Nanobody mutations against tunicamycin resistance protein

The target was tunicamycin resistance protein from Eubacteriales, possibly just one domain of it.

Target sequence: MIYWINGAYGVGKSTVAEQLRAKLPKAHIFDAEEVGNAVRDNYPEECKHSIIFEGYPLWRELNCKLLKDICSKYDGDIIVPMTLVLDVSYTEIIQRLTDGGISVGYVILDGDRQTIHDRIIKRGEDEECWCMNNIQTCLDAQCGDMRAEHINTVGRTPGEIADEIIKRFESL

Starting nanobody, numbered sequentially along the chain: QVQLQESGGGLVQAGGSLRLSCAASGSIGSIIQMTWYRQAPGKQREWVATMASSGFTRYASSVEGRFTLSRDNAKNTVYLQMNSLKPEDTAVYYCNLLDTRGSYWGQGTQVTVSS

A model of the two together, with the target as the first chain:
């Protein structure tokens, strides 16, 4: 199955993804940002209209197609740590995968602004980076999203969070 | 529902200046970016400039150094200051807003630069 780990930049998605990979047999981490780099970096400057990867229809389409192809060929779980804030991304990626018969565990890691802020600073990123500038936009887009399983991250280890993710989707 | 209102277009001589406005109203979600495009008759719509919600700006190479984005967050309005206008800047200028809920377009404003 696919585990899609959504949440604000800096909420701990990558660390949770590594814990999931360690706990699940034959799990693989899929990097949707590399797909974004492939799309955006090959565009002429005049085609680079969006600040976020989600703003490119081709990015949404390619992620969906790659994940379908991998799932047709690979019997291990796929872990996708990637922030989504647009409704069209849910429709064109998550919904399209599930409509195609692929089991998707769609998770939002819930954090708070101050904890995420402090974590970004601790990693050595500055207050002017993309992640810092968009914390609240991500939180606002995600906090009421009833399409996802919400998992609180405050005061919990990545291992505890990964265990809860596995438990919530074990019936799929 | 989001509504965009472009204004400030008109007729100007080459070398002149115009300031376009794009005002957003209605049920606006969390804004990601506001973008200016333009379309001359018989041509494809082309990207002109983008302002992210953070204030970060990017410009197409054809307008960089001549066009400047600014904003008034209290009014949900982005401005495009167009200086040193050329006949090839003649087009209908469109504003686009991308928020978490959707992508919205204005009706456009005509800019005509005479030689």
């Amino acid at each position: 199955m696919i585990y899609w780990i959504n949440g604000a930049y800096g909420v701990g998605k990558s660390t949770v993804a590594e814990q999931l990979r360690a706990k699940l047999p034959k799990a693989h981490i899929f990097d949707a940002e590399e797909v974004g780099n492939a799309v955006r970096d090959n565009y002429p400057e005049e085609c680079k209209h969006s600040i976020i990867f989600e703003g490119y229809p081709l990015w949404r389409e390619l992620n969906c197609k790659l994940l379908k192809d991998i799932c047709s060929k690979y019997d291990g779980d796929i872990i996708v740590p990637m922030t989504l804030v647009l409704d069209v991304s849910y429709t064109e990626i998550i919904q399209r995968l599930t409509d195609g018969g692929i089991s998707v565990g769609y998770v939002i890691l819930d954090g708070d602004r101050q904890t995420i802020h402090d974590r970004i600073i601790k990693r050595g990123e500055d207050e002017e980076c993309w992640c810092m500038n968009n914390i609240q936009t991500c939180l606002d887009a995600q906090c009421g999203d009833m399409r996802a399983e919400h998992i609180n991250t405050v005061g919990r280890t990545p291992g505890e969070i990964a265990d809860e993710i596995i438990k919530r989707f074990e019936s799929l | 529902q989001v509504q965009l209102q472009e204004s400030g277009g008109g007729l100007v001589q080459a070398g002149g200046s115009l300031r376009l406005s794009c005002a957003a109203s209605g049920s606006i979600g969390s804004i990601i970016q506001m973008t200016w495009y333009r379309q001359a008759p018989g041509k494809q719509r082309e990207w002109v400039a983008t302002m992210a919600s953070s204030g970060f700006t990017r410009y197409a190479s054809s307008v960089e150094g001549r066009f400047t984005l600014s904003r008034d967050n209290a009014k949900n309005t982005v401005y495009l200051q167009m200086n040193s206008l050329k006949p090839e800047d003649t087009a209908v200028y469109y504003c686009n807003l991308l928020d978490t809920r959707g992508s919205y377009w204005g009706q456009g404003t005509q800019v005509t630069v005479s030689s």

Every structure here was computed, and every statement about binding is a prediction drawn from those structures rather than a measurement.

1. The first mutant combined S30G in the nanobody's CDR1 with A52Y in CDR2, and it was predicted to bind worse than the starting design. S30 had only grazed target T137 and D140, while A52 had rested against target I51. The mutant could not be placed on the target with confidence. A tyrosine may have been too large for the alanine's spot, or glycine may have loosened CDR1, but the effects could not be separated. The starting design remained the parent sequence.

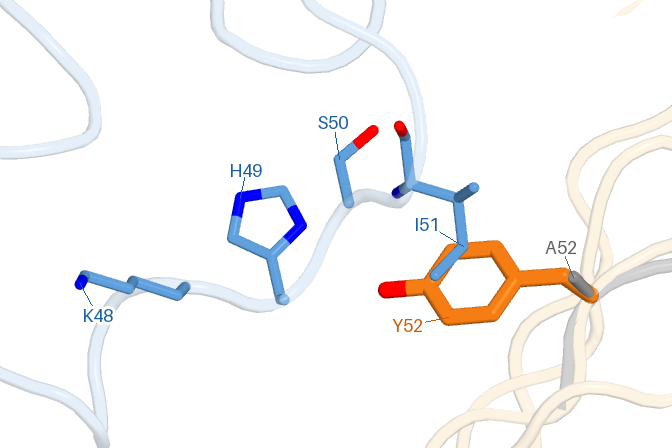
A52Y laid onto the parent's pose near target K48, H49, S50 and I51, with the old side chain in gray, the new one in orange and target residues in blue. Here and below, any dashes link polar atoms that lie close in one sampled model; a bond that most other predictions lack is treated as absent in the text.

2. With S103D in CDR3, the nanobody was predicted to bind better. Neither the serine nor the aspartate made a lasting contact with the target, so the contacts did not explain the gain. An indirect effect on loop shape or overall charge was possible. S103D became part of the parent sequence.

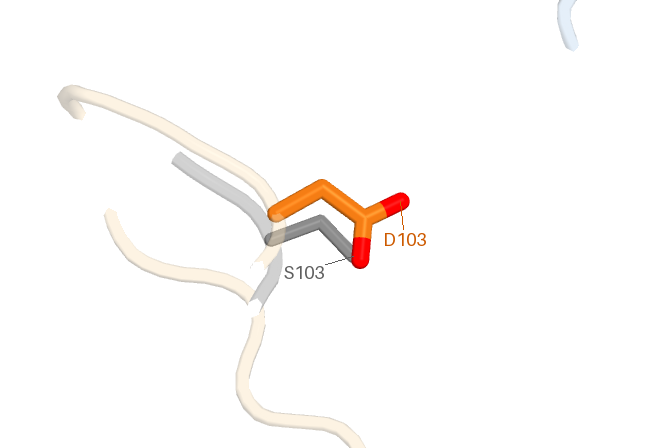
S103D, with no target residue close enough to be drawn.

3. R58H in CDR2 left predicted binding about the same. The arginine had formed a salt bridge with target E45, donated a hydrogen bond to the backbone of K48, and lain against K48 and I51. Histidine kept only a hydrogen bond to E45. That this was enough suggested that a polar link to the glutamate mattered more than arginine's full reach. The parent sequence kept R58.

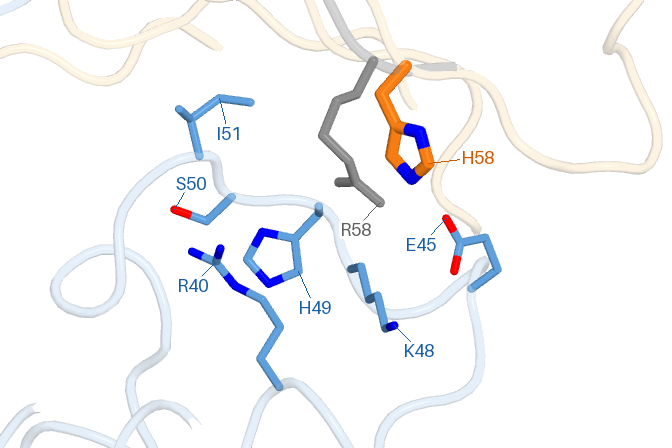
R58H beside target R40, E45, K48, H49, S50 and I51.

4. Another mutation at the same position, R58I, was predicted to bind far worse. No reliable pose emerged to compare with the arginine's. Isoleucine is branched and nonpolar, and its side chain can offer neither a charge nor a hydrogen bond to target E45. Read alongside the tolerated histidine, this pointed to a need for a hydrogen bond donor at nanobody position 58. The mutation was dropped.

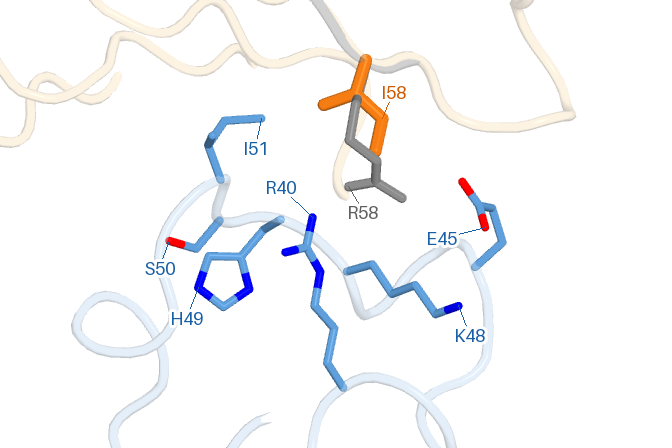
R58I laid onto the parent's pose, with target R40, E45, K48, H49, S50 and I51.

5. The CDR3 mutant T100W was predicted to bind worse. Like the threonine, tryptophan made a backbone-to-backbone hydrogen bond with target D87 and touched A141. It also pressed against D87, and nanobody S30 picked up a hydrogen bond to target D140. The added contacts did not account for the decline, though a large ring may have been a poor neighbor for an aspartate that prefers water. T100 stayed.

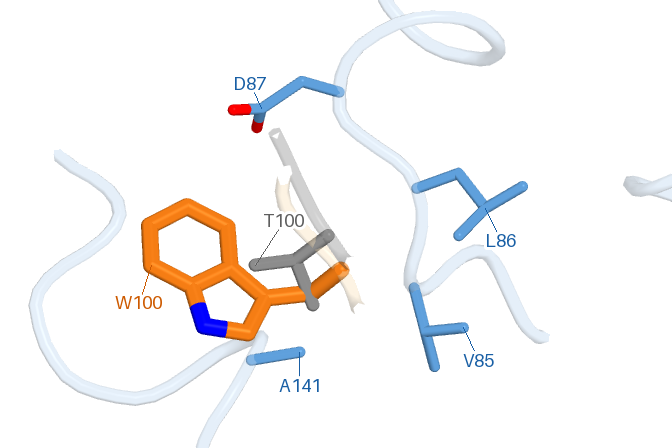
T100W with target V85, L86, D87 and A141.

6. Q33E in CDR1 gave a mutant that was predicted to bind better. Glutamine and glutamate made the same contacts, lying against target S50 and hydrogen bonding to both S50 and the backbone of I51. The two side chains are nearly identical in shape, but a charged carboxylate is a stronger hydrogen bond acceptor than an amide, which may have firmed up the existing bonds. Q33E joined S103D in the parent sequence.

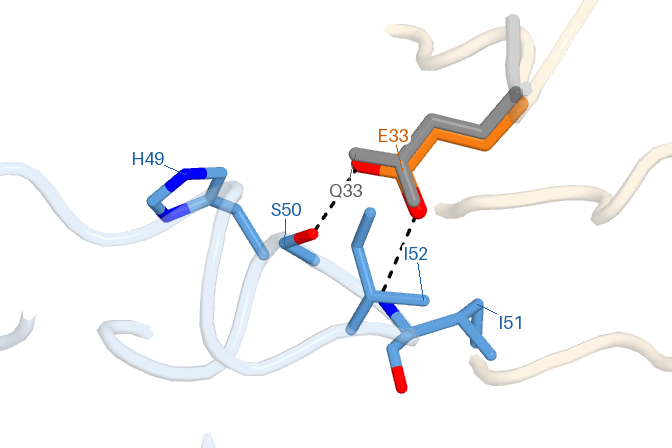
Q33E next to target H49, S50, I51 and I52.

7. Predicted binding was essentially unchanged by F56Y in CDR2. The phenylalanine had leaned on target I51, whereas the tyrosine, which differs only by a hydroxyl, had no consistent contact with the target in this mutant. Losing that contact at no apparent cost suggested it was a minor one. The parent sequence was left as it was.

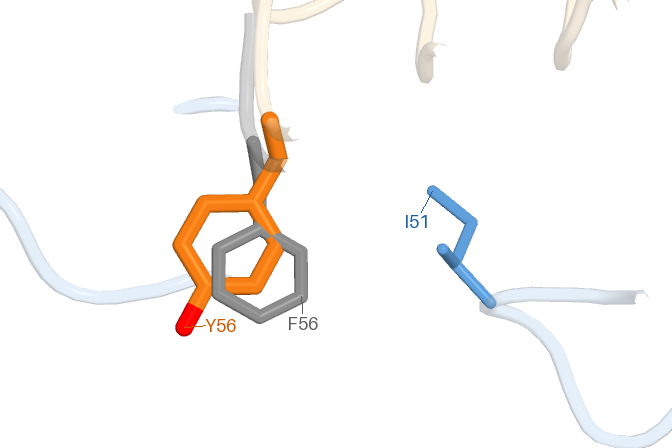
F56Y near target I51.

8. The CDR2 double mutant A52I and S54L was predicted to bind far worse. In the parent sequence, A52 had sat against target I51 and S54 against target N133, but the mutant had no dependable pose. Both mutations put bulkier, nonpolar side chains in place of small ones, so crowding was plausible, as was a mismatch between leucine and the polar N133. Neither could be blamed individually, and both were discarded.

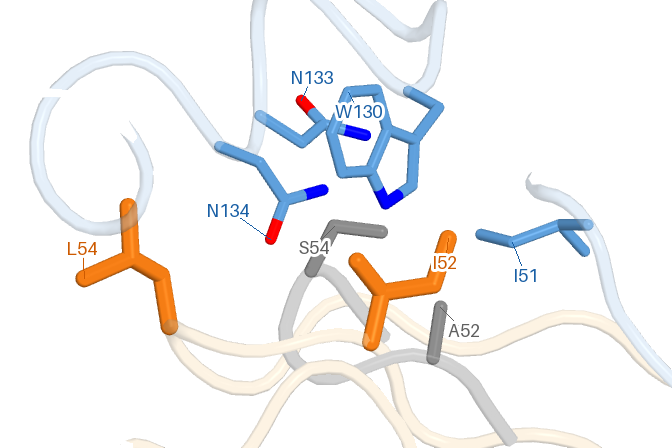
A52I and S54L with target I51, W130, N133 and N134.

9. Pairing S30I in CDR1 with F56Y produced a mutant that was predicted to bind better. Where serine had just brushed target D140, isoleucine settled against D140 and A141, and this time Y56 preserved the contact with target I51. Elsewhere, nanobody I32 reached target V85 and nanobody S53 gained a hydrogen bond to target T137. Because F56Y alone had been neutral on the same parent, S30I was the likelier source of the gain, perhaps by covering more of the target's helix and steadying the neighboring loops. Both mutations entered the parent sequence.

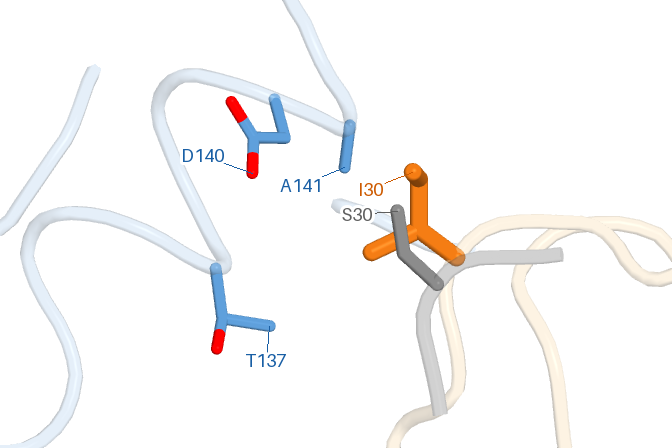
S30I against target T137, D140 and A141.

10. The nanobody carrying I32Y in CDR1 was predicted to bind far worse. Isoleucine had nestled against target I52 and V85. Tyrosine kept V85 and reached L86 and T137, but it gave up I52. Nanobody T100 also lost touch with target A141, although E33 gained a hydrogen bond to the backbone of target I52. The long, flat ring probably fitted this hydrophobic patch less well than a compact aliphatic side chain. I32 was retained.

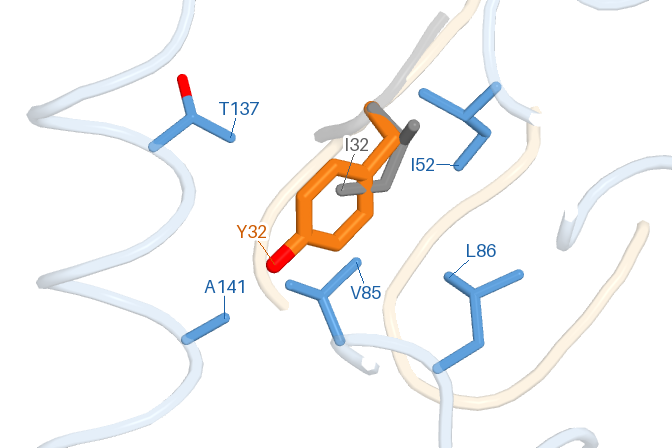
I32Y among target I52, V85, L86, T137 and A141.

11. Two CDR1 mutations, I32L and T35L, together made no real difference to predicted binding. L32 held on to target I52 and V85 and added L86, consistent with that patch suiting an aliphatic residue. L35 made fuller contact with target H49, which the threonine had only skimmed. Nanobody S61 gained a hydrogen bond to target E46, while S53 lost its bond to target T137. Gains and losses may have canceled, and neither mutation was kept.

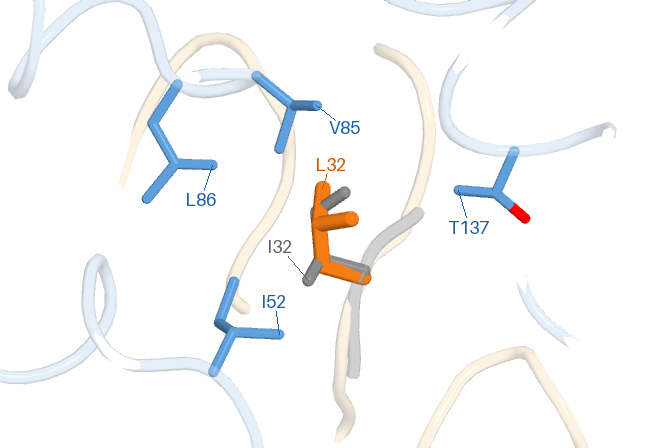
I32L with target I52, V85, L86 and T137.

12. The mutant with A52N and Y56L in CDR2 was predicted to bind about as well as the parent sequence. Both new residues lay against target I51, as their predecessors had, and nanobody E33 added a hydrogen bond to the backbone of target I52. Position 52 could therefore take something modestly larger than alanine, at least in this pairing, and position 56 did not seem to need an aromatic ring. The parent sequence carried on unchanged.

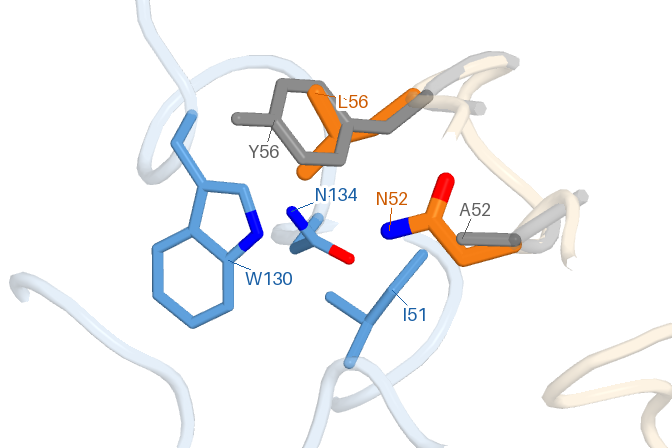
A52N and Y56L beside target I51, W130 and N134.

13. T35Q in CDR1 was predicted to bind neither better nor worse. The longer glutamine went beyond threonine's glancing contact, resting on target H49 and hydrogen bonding to its backbone. Nanobody S61 again bonded to target E46. The new bonds may have done little more than repay the cost of taking polar groups out of water. T35 remained.

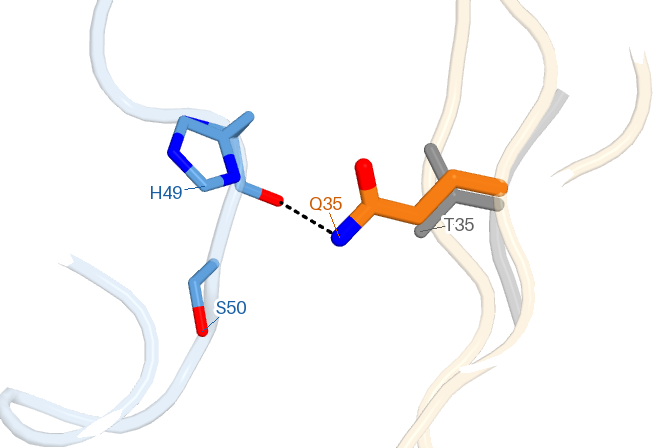
T35Q with target H49 and S50.

14. When I30M in CDR1 was combined with S53G in CDR2, the nanobody was predicted to bind worse. Methionine stayed on target D140 but traded isoleucine's contact with A141 for one with T137. Glycine, lacking a hydroxyl, lost the hydrogen bond that S53 had made to target T137. That bond had also vanished in mutant 11 without a net penalty, so its loss was not necessarily the cause, and the altered packing or added flexibility could have contributed. Both mutations were set aside.

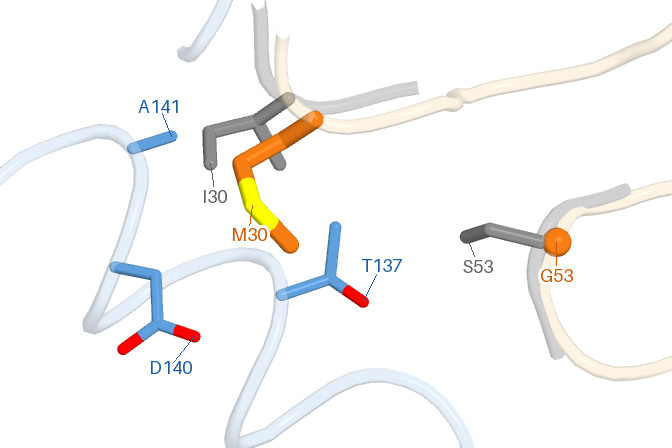
I30M and S53G near target T137, D140 and A141.

15. For S54H in CDR2, predicted binding held about level. Histidine kept the serine's contact with target N133 and added a hydrogen bond to N134, but nanobody I32 lost target V85 and nanobody T50 no longer touched target I51. A larger polar residue was evidently tolerated beside the asparagines, with its extra bond perhaps offset by looser packing elsewhere. The parent sequence kept S54.

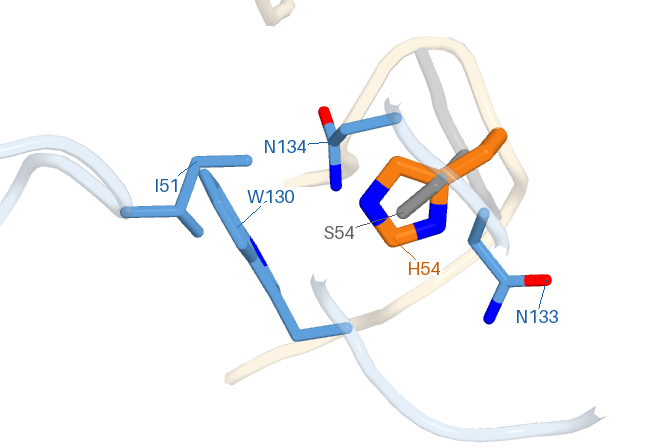
S54H with target I51, W130, N133 and N134.

The best design overall was mutant 9, which carried S30I, Q33E, F56Y and S103D. It was predicted to bind far better than the starting nanobody, and its interface was modelled with confidence.

Final sequence: QVQLQESGGGLVQAGGSLRLSCAASGSIGIIIEMTWYRQAPGKQREWVATMASSGYTRYASSVEGRFTLSRDNAKNTVYLQMNSLKPEDTAVYYCNLLDTRGDYWGQGTQVTVSS

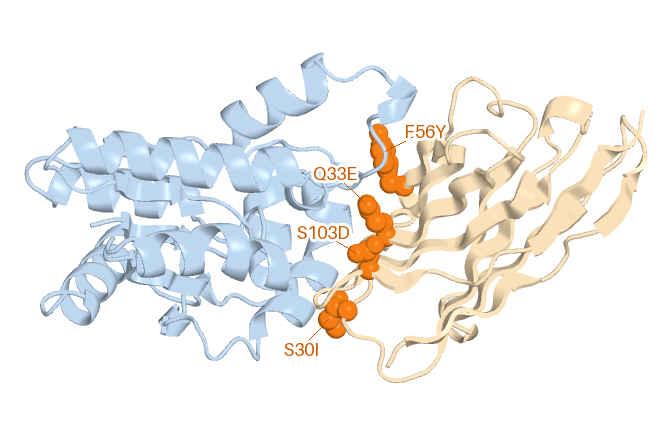
The final complex, with the target in pale blue, the nanobody in pale orange and the side chains that differ from the start as orange spheres.

The predictions favored a binder that gripped the target's E45 to I52 stretch with well-placed polar groups. Nanobody position 58 wanted a hydrogen bond donor for target E45, either arginine or histidine, and position 33 did better with glutamate than glutamine against target S50 and the I51 backbone. Nanobody T50 bonded to the backbone of target H49, and framework W47 lay against target E46 and H49, though neither was varied.

Around that core, the predictions favored medium aliphatic side chains: isoleucine at nanobody position 30 against target D140 and A141, and isoleucine or leucine at 32 against target I52 and V85. In CDR3, L98 covered target L86, and T100 made its backbone bond to target D87. Small or polar residues suited nanobody positions 52 to 54, positions 35 and 56 were permissive, and aspartate at 103 helped without a steady contact.

The clearest things to avoid, by these predictions, were isoleucine at nanobody position 58 and large aromatics at 32 or 100. Bulky hydrophobic residues at 52 and 54 and glycines at 30 and 53 were also suspect, but they appeared only in double mutants. Extra contacts alone were no guarantee of better predicted binding.